Reshaping an antibody interface against an ASCH domain-containing protein

A loop glutamate, ringed by antibody side chains, is the most distinctive residue of this site on an ASCH domain-containing protein from Actinomycetes. Nothing here comes from a binding experiment: structures and outcomes alike are computed.

Target sequence: MASLRPPAWGFGATPEQADDLLALVLSGTKTATSGALWDYEAEGEELPTPGGLDIVTDGRGVPHALLVTTHVDIVPFDEVSAEHAYLEGEGDRSLATWRDVHERFFTEHAVHHRGFSRDMPVVLQRFAVLYSETSAGLGSE

Starting antibody Fv: VH: EVQLQQSGAELVRAGSSVKMSCKASGYTFTSYVMNWVKQRPGQGLEWIGYINIEQDIIKYNEKFKGKTTLTVDKSSSTAYMQLRSLTSEDSAVYFCARRGGIQGYLPLDYWGQGTTLTVSS VL: DISMTQGTSSLSARLGDRVTISCRASQDVGKAVNWYQQKPDGTVSLLIYYANNLHSGVPSRFSGSGSGTDYSLTISTLEQEDIATYFCQQFFSFPLTFGGGTKLEIK

Computed backbone of the complex, before any changes:
């Protein structure tokens, strides 16, 4: 039986990143995310699956959105597409920016011990927002 | 439906080169990655490399980098593998195999029937 | 390179038996393992991807399991058409590597 309550988590590795990336989701700019397969393995986390639900929080752990996963893919880092980079919604939304940001992120915040590699398998996840509470006026700065 | 039709068996002399083909049908050729795999008689499978046709990326197993050249002809939906400086160690069945789905989990979901290469001394 | 070891190169079983084929990776591969079937005529087909997901059109008697370094393919009720050689393959790290294969025969 699946969990009665979806897991809750924030994007990124810091409270500031969680706030920034959540704002992109709530605006509709961000409809995809990525993680290192090696981090999923090191943390003992299950991969996302289509139809899976997640509650996304801000950097303070306050829930703001319910997401449903629509697509999951695993590709080498250097084969992440410009389309995926655009859907992640970061910076100018270009592949070049995505690569710079994610090489730094996967290098600096890895919980695995294999280092960064352009061949590393990256888990690509697309999602839709089913519900959000930002309009409820929960009062954040 | 999805089909990968490989060129016929080859008998070639050591030291020469051979180029074999893999014609795809039943799907959008440029949207999928094409892999090549070697199978020696009585032995397992060895990954040779792939070509990501959409992104123009070619990746080789280091064991095959000096031996093989992977190319495609988009207009005929055909992938090619050239092997050079042939030796008896190159005698094998060679498969083309498609990487599954757009943005799939890296499985090889459809395989060609194989091309048998025999290298004579 | 990550090596994949199928410790049994040949396995005999009777029709209707439960059959388990093992595959061990030289290091933890995070369930990034696929399984393929090669029929006697040489035809190769995908069976299982990412350790335990059944590829479309594959009979439900096939299943995959495992984590870390140890993986297995199970046929719950062996049928005549299951005579084949079975290969595991990892995609955790390049180069992609295959196990040596397990040839399954009916006794």
């Amino acid at each position: 039986m699946a969990s009665l309550r979806p897991p809750a988590w924030g994007f990124g590795a810091t409270p500031e990143q969680a706030d920034d990336l959540l704002a992109l989701v709530l605006s509709g700019t961000k409809t995809a995310t990525s993680g290192a397969l090696w981090d999923y393995e090191a943390e003992g986390e299950e991969l996302p699956t289509p139809g899976g639900l997640d509650i996304v929080t801000d950097g303070r752990g306050v829930p703001h959105a319910l997401l449903v996963t629509t697509h999951v893919d695993i590709v080498p880092f250097d084969e992440v597409s410009a389309e995926h980079a655009y859907l992640e919604g970061e910076g100018d939304r270009s592949l070049a920016t995505w690569r710079d940001v994610h090489e730094r992120f996967f290098t600096e915040h890895a919980v695995h011990h294999r280092g960064f590699s352009r061949d590393m398998p990256v888990v690509l996840q697309r999602f839709a927002v089913l519900y959000s509470e930002t309009s409820a006026g929960l009062g954040s700065e | 439906e999805v089909q990968l039709q490989q060129s016929g068996a080859e008998l070639v002399r050591a030291g020469s080169s051979v180029k074999m083909s893999c014609k795809a049908s039943g799907y959008t050729f440029t949207s999928y990655v094409m892999n090549w795999v070697k199978q020696r008689p009585g032995q397992g499978l060895e990954w040779i490399g792939y070509i990501n046709i959409e992104q123009d990326i070619i990746k080789y197993n280091e064991k095959f980098k000096g031996k093989t050249t992977l190319t495609v002809d988009k207009s005929s939906s055909t992938a090619y593998m050239q092997l050079r400086s042939l030796t008896s160690e190159d005698s094998a069945v060679y498969f083309c195999a498609r990487r599954g789905g757009i943005q799939g989990y890296l499985p090889l979901d459809y395989w060609g029937q194989g091309t048998t290469l025999t290298v004579s001394s | 390179d990550i090596s994949m070891t199928q410790g049994t190169s040949s396995l005999s079983a009777r029709l209707g038996d439960r059959v388990t084929i093992s595959c061990r990776a030289s290091q933890d591969v995070g369930k990034a393992v696929n399984w393929y079937q090669q029929k006697p005529d040489g035809t190769v087909s995908l069976l299982i991807y990412y350790a335990n997901n059944l590829h479309s059109g594959v009979p439900s008697r096939f299943s995959g399991s495992g984590s870390g370094t140890d993986y297995s393919l199970t046929i719950s009720t062996l049928e005549q058409e299951d005579i084949a050689t079975y290969f595991c393959q990892q995609f955790f790290s390049f180069p992609l590597t295959f196990g040596g294969g397990t040839k399954l025969e009916i006794k």

Numbering is sequential along each chain. Binder residues are labelled VH or VL, and unlabelled residues are the target's. Each variant is built on and compared with the reference, the best design so far.

At the start, that glutamate, E79, forms a salt bridge with VH R99 and hydrogen bonds with VH Y50, VH N52 and VH Q55. The VH CDR3 loop lies along the V72–I74 strand, while VL F92 rests against W38.

1. Q: Do VH K59→R and VL F92→K give the target a stronger partner than the reference? A: No, a far weaker one is predicted. In the reference, VH K59 forms a salt bridge with D78, and VL F92 packs against W38, E41 and R114. The variant cannot be placed reliably. Lysine may be a poor substitute for that aromatic surface, though either mutation could be responsible.

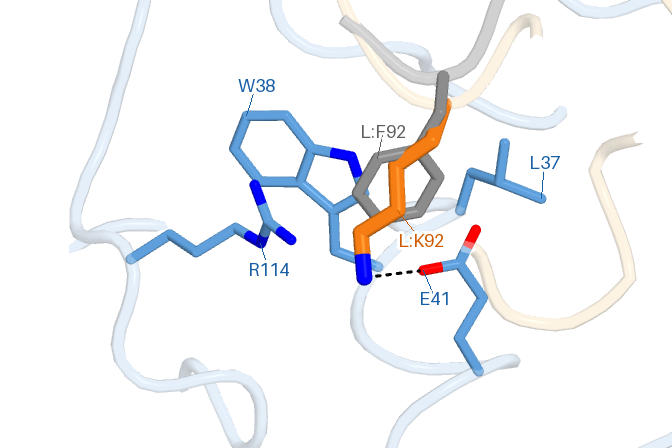
VL F92→K beside L37, W38, E41 and R114, with the old side chain gray, the new one orange and target residues blue. Throughout, dashed lines are the polar contacts of just the one model drawn; the text counts only contacts that most of the models share.

2. Q: With VH I57→Y and VH Q103→R, would the binder hold the target more firmly? A: No, far less firmly, by prediction. VH I57 leans on E79 and VH Q103 grazes V72 and D73. No dependable binding arrangement emerges with the larger side chains, so crowding is only a guess.

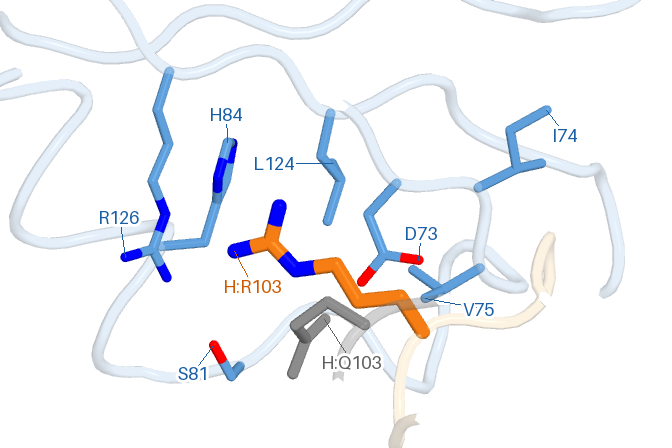
VH Q103→R near D73, I74 and V75, overlaid on the reference pose.

3. Q: Do VH L106→Y and VL F92→I confer improved recognition? A: No, predicted recognition is about unchanged. VH Y106 contacts V75 and P76, whereas leucine contacts I74. VL I92 keeps the packing and backbone hydrogen bond to W38, trading E41 and R114 for L37, and the VL D28 backbone gains a bond to R114. These exchanges may balance out.

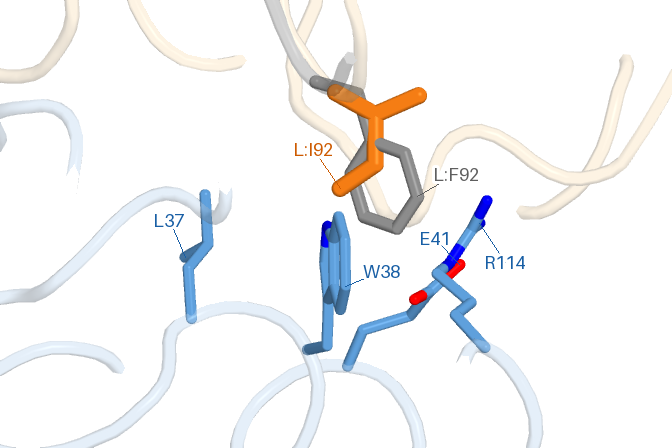
VL F92→I with L37, W38, E41 and R114.

4. Q: Do VH I57→L and VL F91→V make a stronger partner? A: No, a much weaker one in the prediction. The original side chains lie against E79 and I74 respectively, and the variant's placement is uncertain. Both replacements remain hydrophobic, suggesting that shape or size matters at one or both positions.

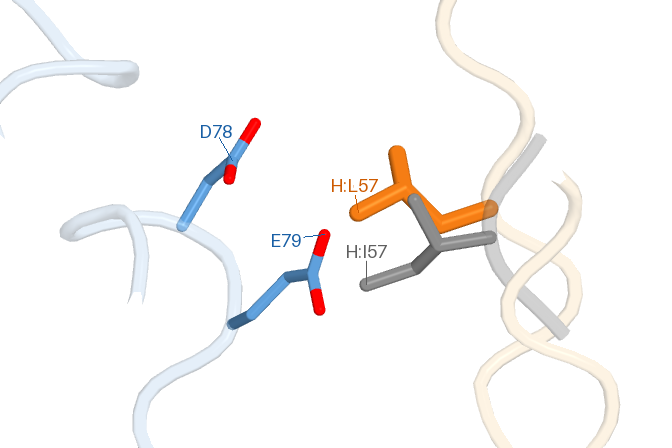
VH I57→L beside D78 and E79.

5. Q: Given VH I102→P and VH Q103→N, would the binder hold on more firmly? A: Yes, more firmly, as modelled. Proline gives up a faint contact with D73, while asparagine skims V72 and D73 just as glutamine does. The contacts do not explain the gain, though proline may restrain the loop in a useful shape. Both mutations enter the reference.

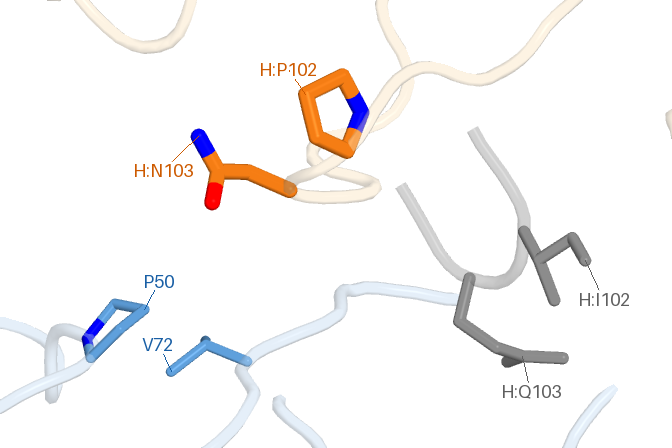
VH Q103→N and VH I102→P near P50 and V72, with the old binder overlaid on the new pose.

6. Q: Do VH N103→R and VL Y50→P improve recognition? A: No, predicted recognition worsens. Arginine only brushes D73 and V75, forming no salt bridge. VL Y50 packs against L47, which proline scarcely reaches, so lost hydrophobic contact is a plausible cause.

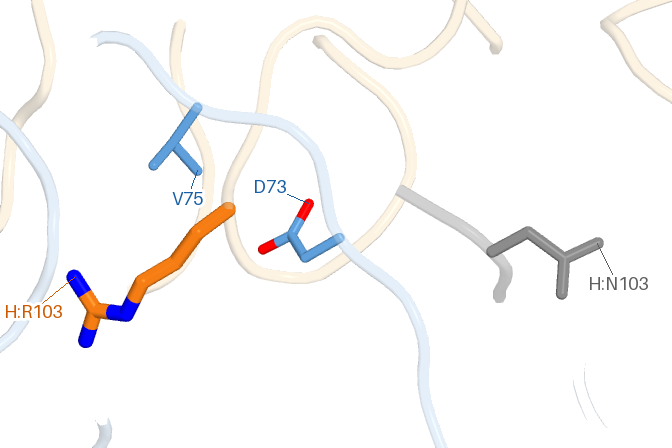
VH N103→R near D73 and V75, with the old binder overlaid on the new pose.

7. Q: Could VH N103→E and VH Y105→F give the target a stronger partner? A: Yes, a stronger one is predicted. VH E103 stays at the fringe of V72 and D73, and VH F105 retains the packing against V72 and I74. Dropping the hydroxyl may suit that nonpolar patch, but the contacts single out neither mutation. Both carry forward.

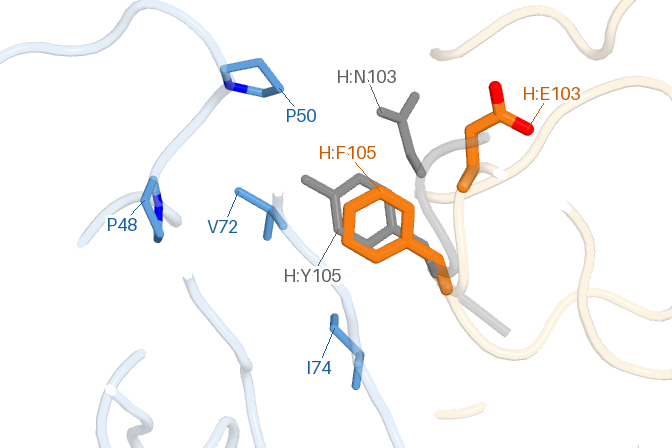
VH Y105→F and VH N103→E with P48, P50, V72 and I74.

8. Q: Would VH V33→N and VL F91→L tighten the binder's hold? A: No, the computed hold is far looser. In the reference, VH V33 lightly touches E79, and VL F91 grazes I74 and P121. The variant has no trustworthy placement. Such faint contacts hardly account for the loss, so these residues may also support the binding loops.

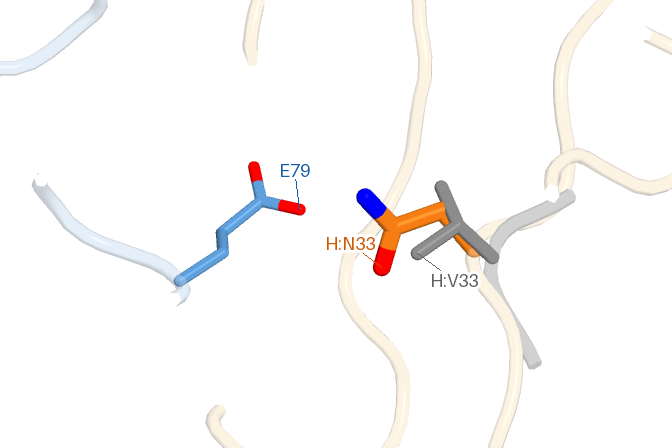
VH V33→N near E79, overlaid on the reference pose.

9. Q: Do VH R99→T and VH L106→D confer better recognition? A: No, predicted recognition worsens sharply. Both original residues pack against P76, and VH R99 pairs with E79. The new contacts cannot be assigned, but removing a positive charge and adding a negative one probably suits this acidic surface poorly.

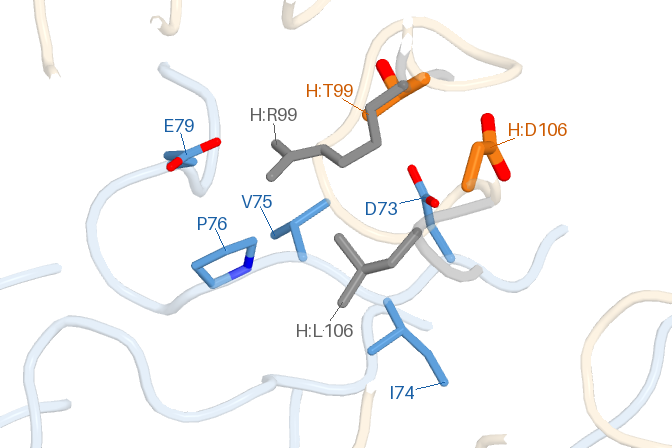
VH L106→D and VH R99→T near I74, P76 and E79, overlaid on the reference pose.

10. Q: Do VH E103→M and VL D28→Y yield a stronger partner? A: No, a weaker one is expected. Tyrosine removes a negative charge beside E41 and hydrogen-bonds to its side chain and backbone, which looks favorable. Methionine merely grazes V72, however, and amid other shifts VH N52 loses packing against E79 and VH R99 against P76. These changes may outweigh the new bonds.

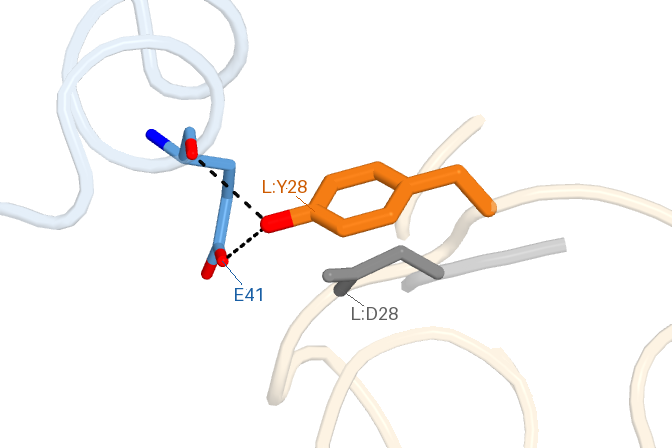
VL D28→Y beside E41.

11. Q: With VL F92→Y and VL F94→Y, would the binder hold on more firmly? A: No, far less firmly, by prediction. VL Y92 gains a hydrogen bond to R114 but loses L37, while VL Q27 loses its own bond to R114. VL Y94 still meets P76 and D119. The hydroxyls may be costly to bury, but the contacts leave the size of the drop unexplained.

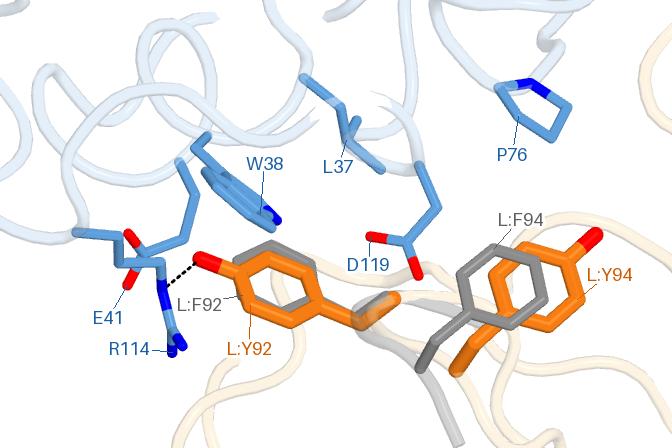
VL F92→Y and VL F94→Y with L37, W38, E41, P76, R114 and D119.

12. Q: Do VH G100→N and VL L96→Y improve recognition? A: Yes, predicted recognition improves. Neither original residue steadily contacts the target, and of the replacements only tyrosine does, lightly, at P76. Elsewhere, the VH P102 backbone gains a hydrogen bond to H71 and VH F105 reaches D73, although some P76 packing disappears. The benefit may come indirectly through loop shape. Both mutations are kept.

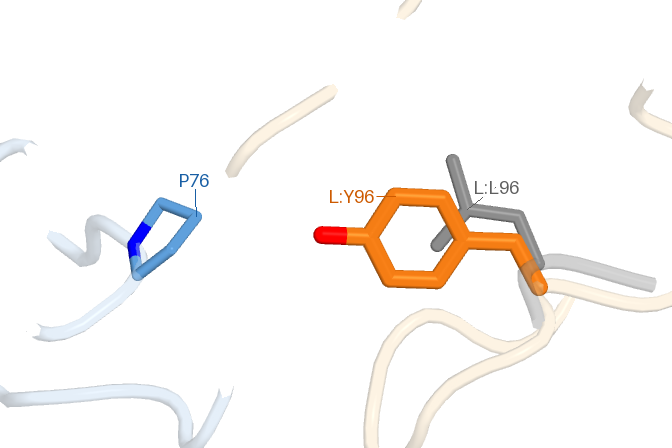
VL L96→Y beside P76.

13. Q: Do VH I57→N and VL G30→M give the target a stronger partner? A: No, a far weaker one is predicted. Methionine turns a glancing contact into packing against L37, Y40 and E41. Asparagine, however, only brushes D78, which isoleucine packs against. VH Q55 also stops packing against E79, and VH P102 loses its H71 bond. These losses may dominate.

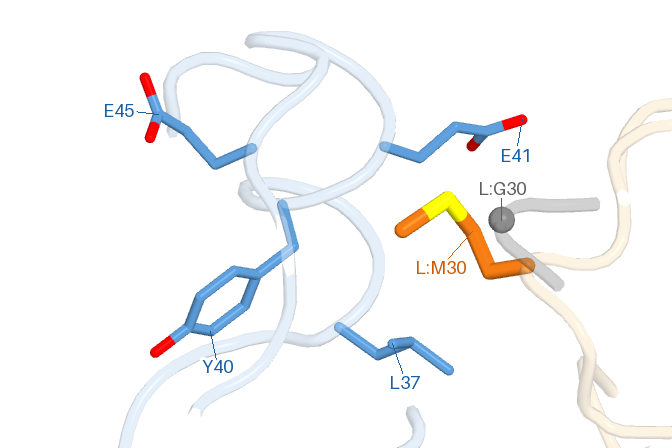
VL G30→M with L37, Y40, E41 and E45.

14. Q: Would VH Q55→E and VL F91→Q make the hold firmer? A: No, the modelled hold is much weaker. The reference residues sit against E79 and I74 respectively, and the variant finds no reliable position. Repulsion from E79 and loss of an aromatic partner for I74 are both plausible causes.

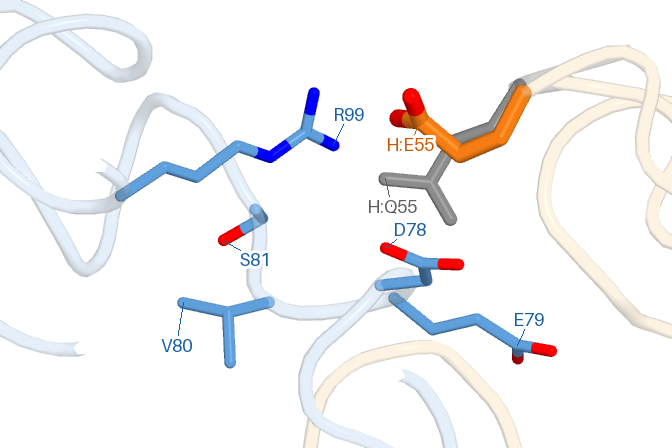
VH Q55→E near the target's D78, E79, V80 and R99.

15. Q: Do VH E103→N and VH P107→D confer improved recognition? A: Yes, computed recognition improves. Asparagine keeps glutamate's packing against H71, hydrogen-bonds to the V72 backbone, and bonds to D73 through its own backbone. VH position 107 has no steady target contact before or after. The short amide may fit the strand better in this version of the loop, although aspartate could contribute indirectly. Both join the reference.

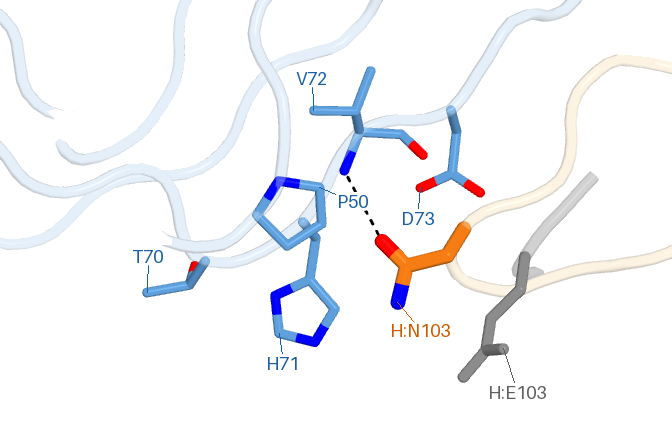
VH E103→N with H71, V72 and D73.

16. Q: Do VH G101→S and VH F105→Y make a stronger partner? A: No, an equivalent one is predicted. Serine, like glycine, just reaches D73. Tyrosine keeps the I74 packing but loses L47 and V72, so the contacts alone do not explain the tie. The reference stands.

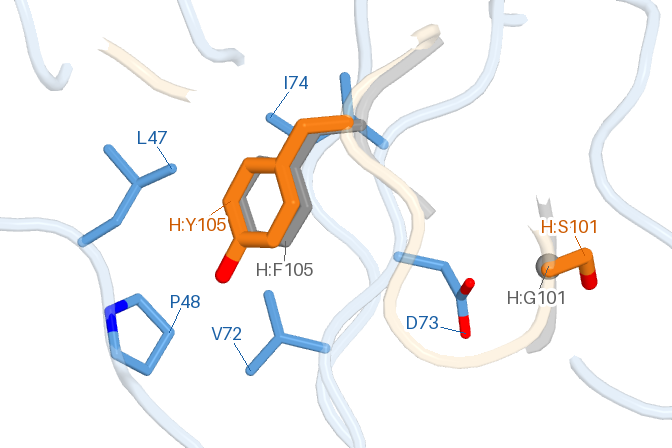
VH F105→Y and VH G101→S with L47, V72, D73 and I74.

Variant 15 is the best design, predicted to bind far better than the start, with a confidently modelled interface. It carries VH G100→N, VH I102→P, VH Q103→N, VH Y105→F, VH P107→D and VL L96→Y.

Final sequence: VH: EVQLQQSGAELVRAGSSVKMSCKASGYTFTSYVMNWVKQRPGQGLEWIGYINIEQDIIKYNEKFKGKTTLTVDKSSSTAYMQLRSLTSEDSAVYFCARRNGPNGFLDLDYWGQGTTLTVSS VL: DISMTQGTSSLSARLGDRVTISCRASQDVGKAVNWYQQKPDGTVSLLIYYANNLHSGVPSRFSGSGSGTDYSLTISTLEQEDIATYFCQQFFSFPYTFGGGTKLEIK

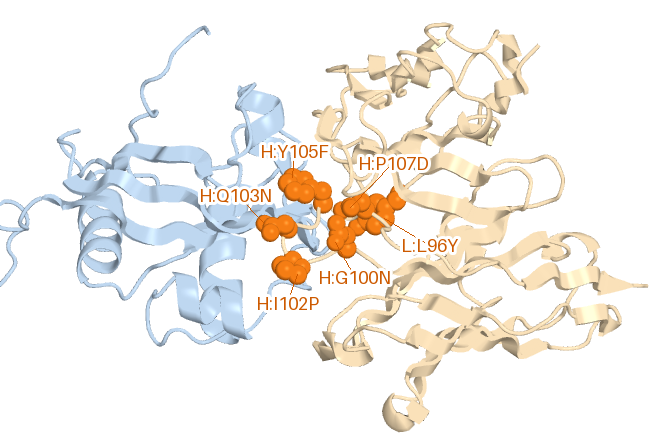
The final complex, with the target pale blue, the binder pale orange and side chains that differ from the start as orange spheres.

What does this target want? Because mutations come in pairs, single-position preferences are inferences. At the acidic loop, the predictions favor positive charges, VH K59 for D78 and VH R99 for E79, supported by hydrogen-bonding VH Y50, VH N52 and VH Q55 and by branched, hydrophobic VH I57. Along the strand they favor a short amide at VH 103, backbone bonds from VH G104, and hydrophobic cover for I74 from an aromatic at VH 105, VH L106 and VL F91. VL Y50 covers L47, and VL 92 appears to need a nonpolar side chain against W38.

Every predicted gain involves tuning VH CDR3 while leaving the E79 partners unmutated. The predictions argue against replacing VH I57 or VL F91, making the surroundings of E79 more acidic, putting arginine at VH 103, or adding hydroxyls to VL F92 and VL F94 together.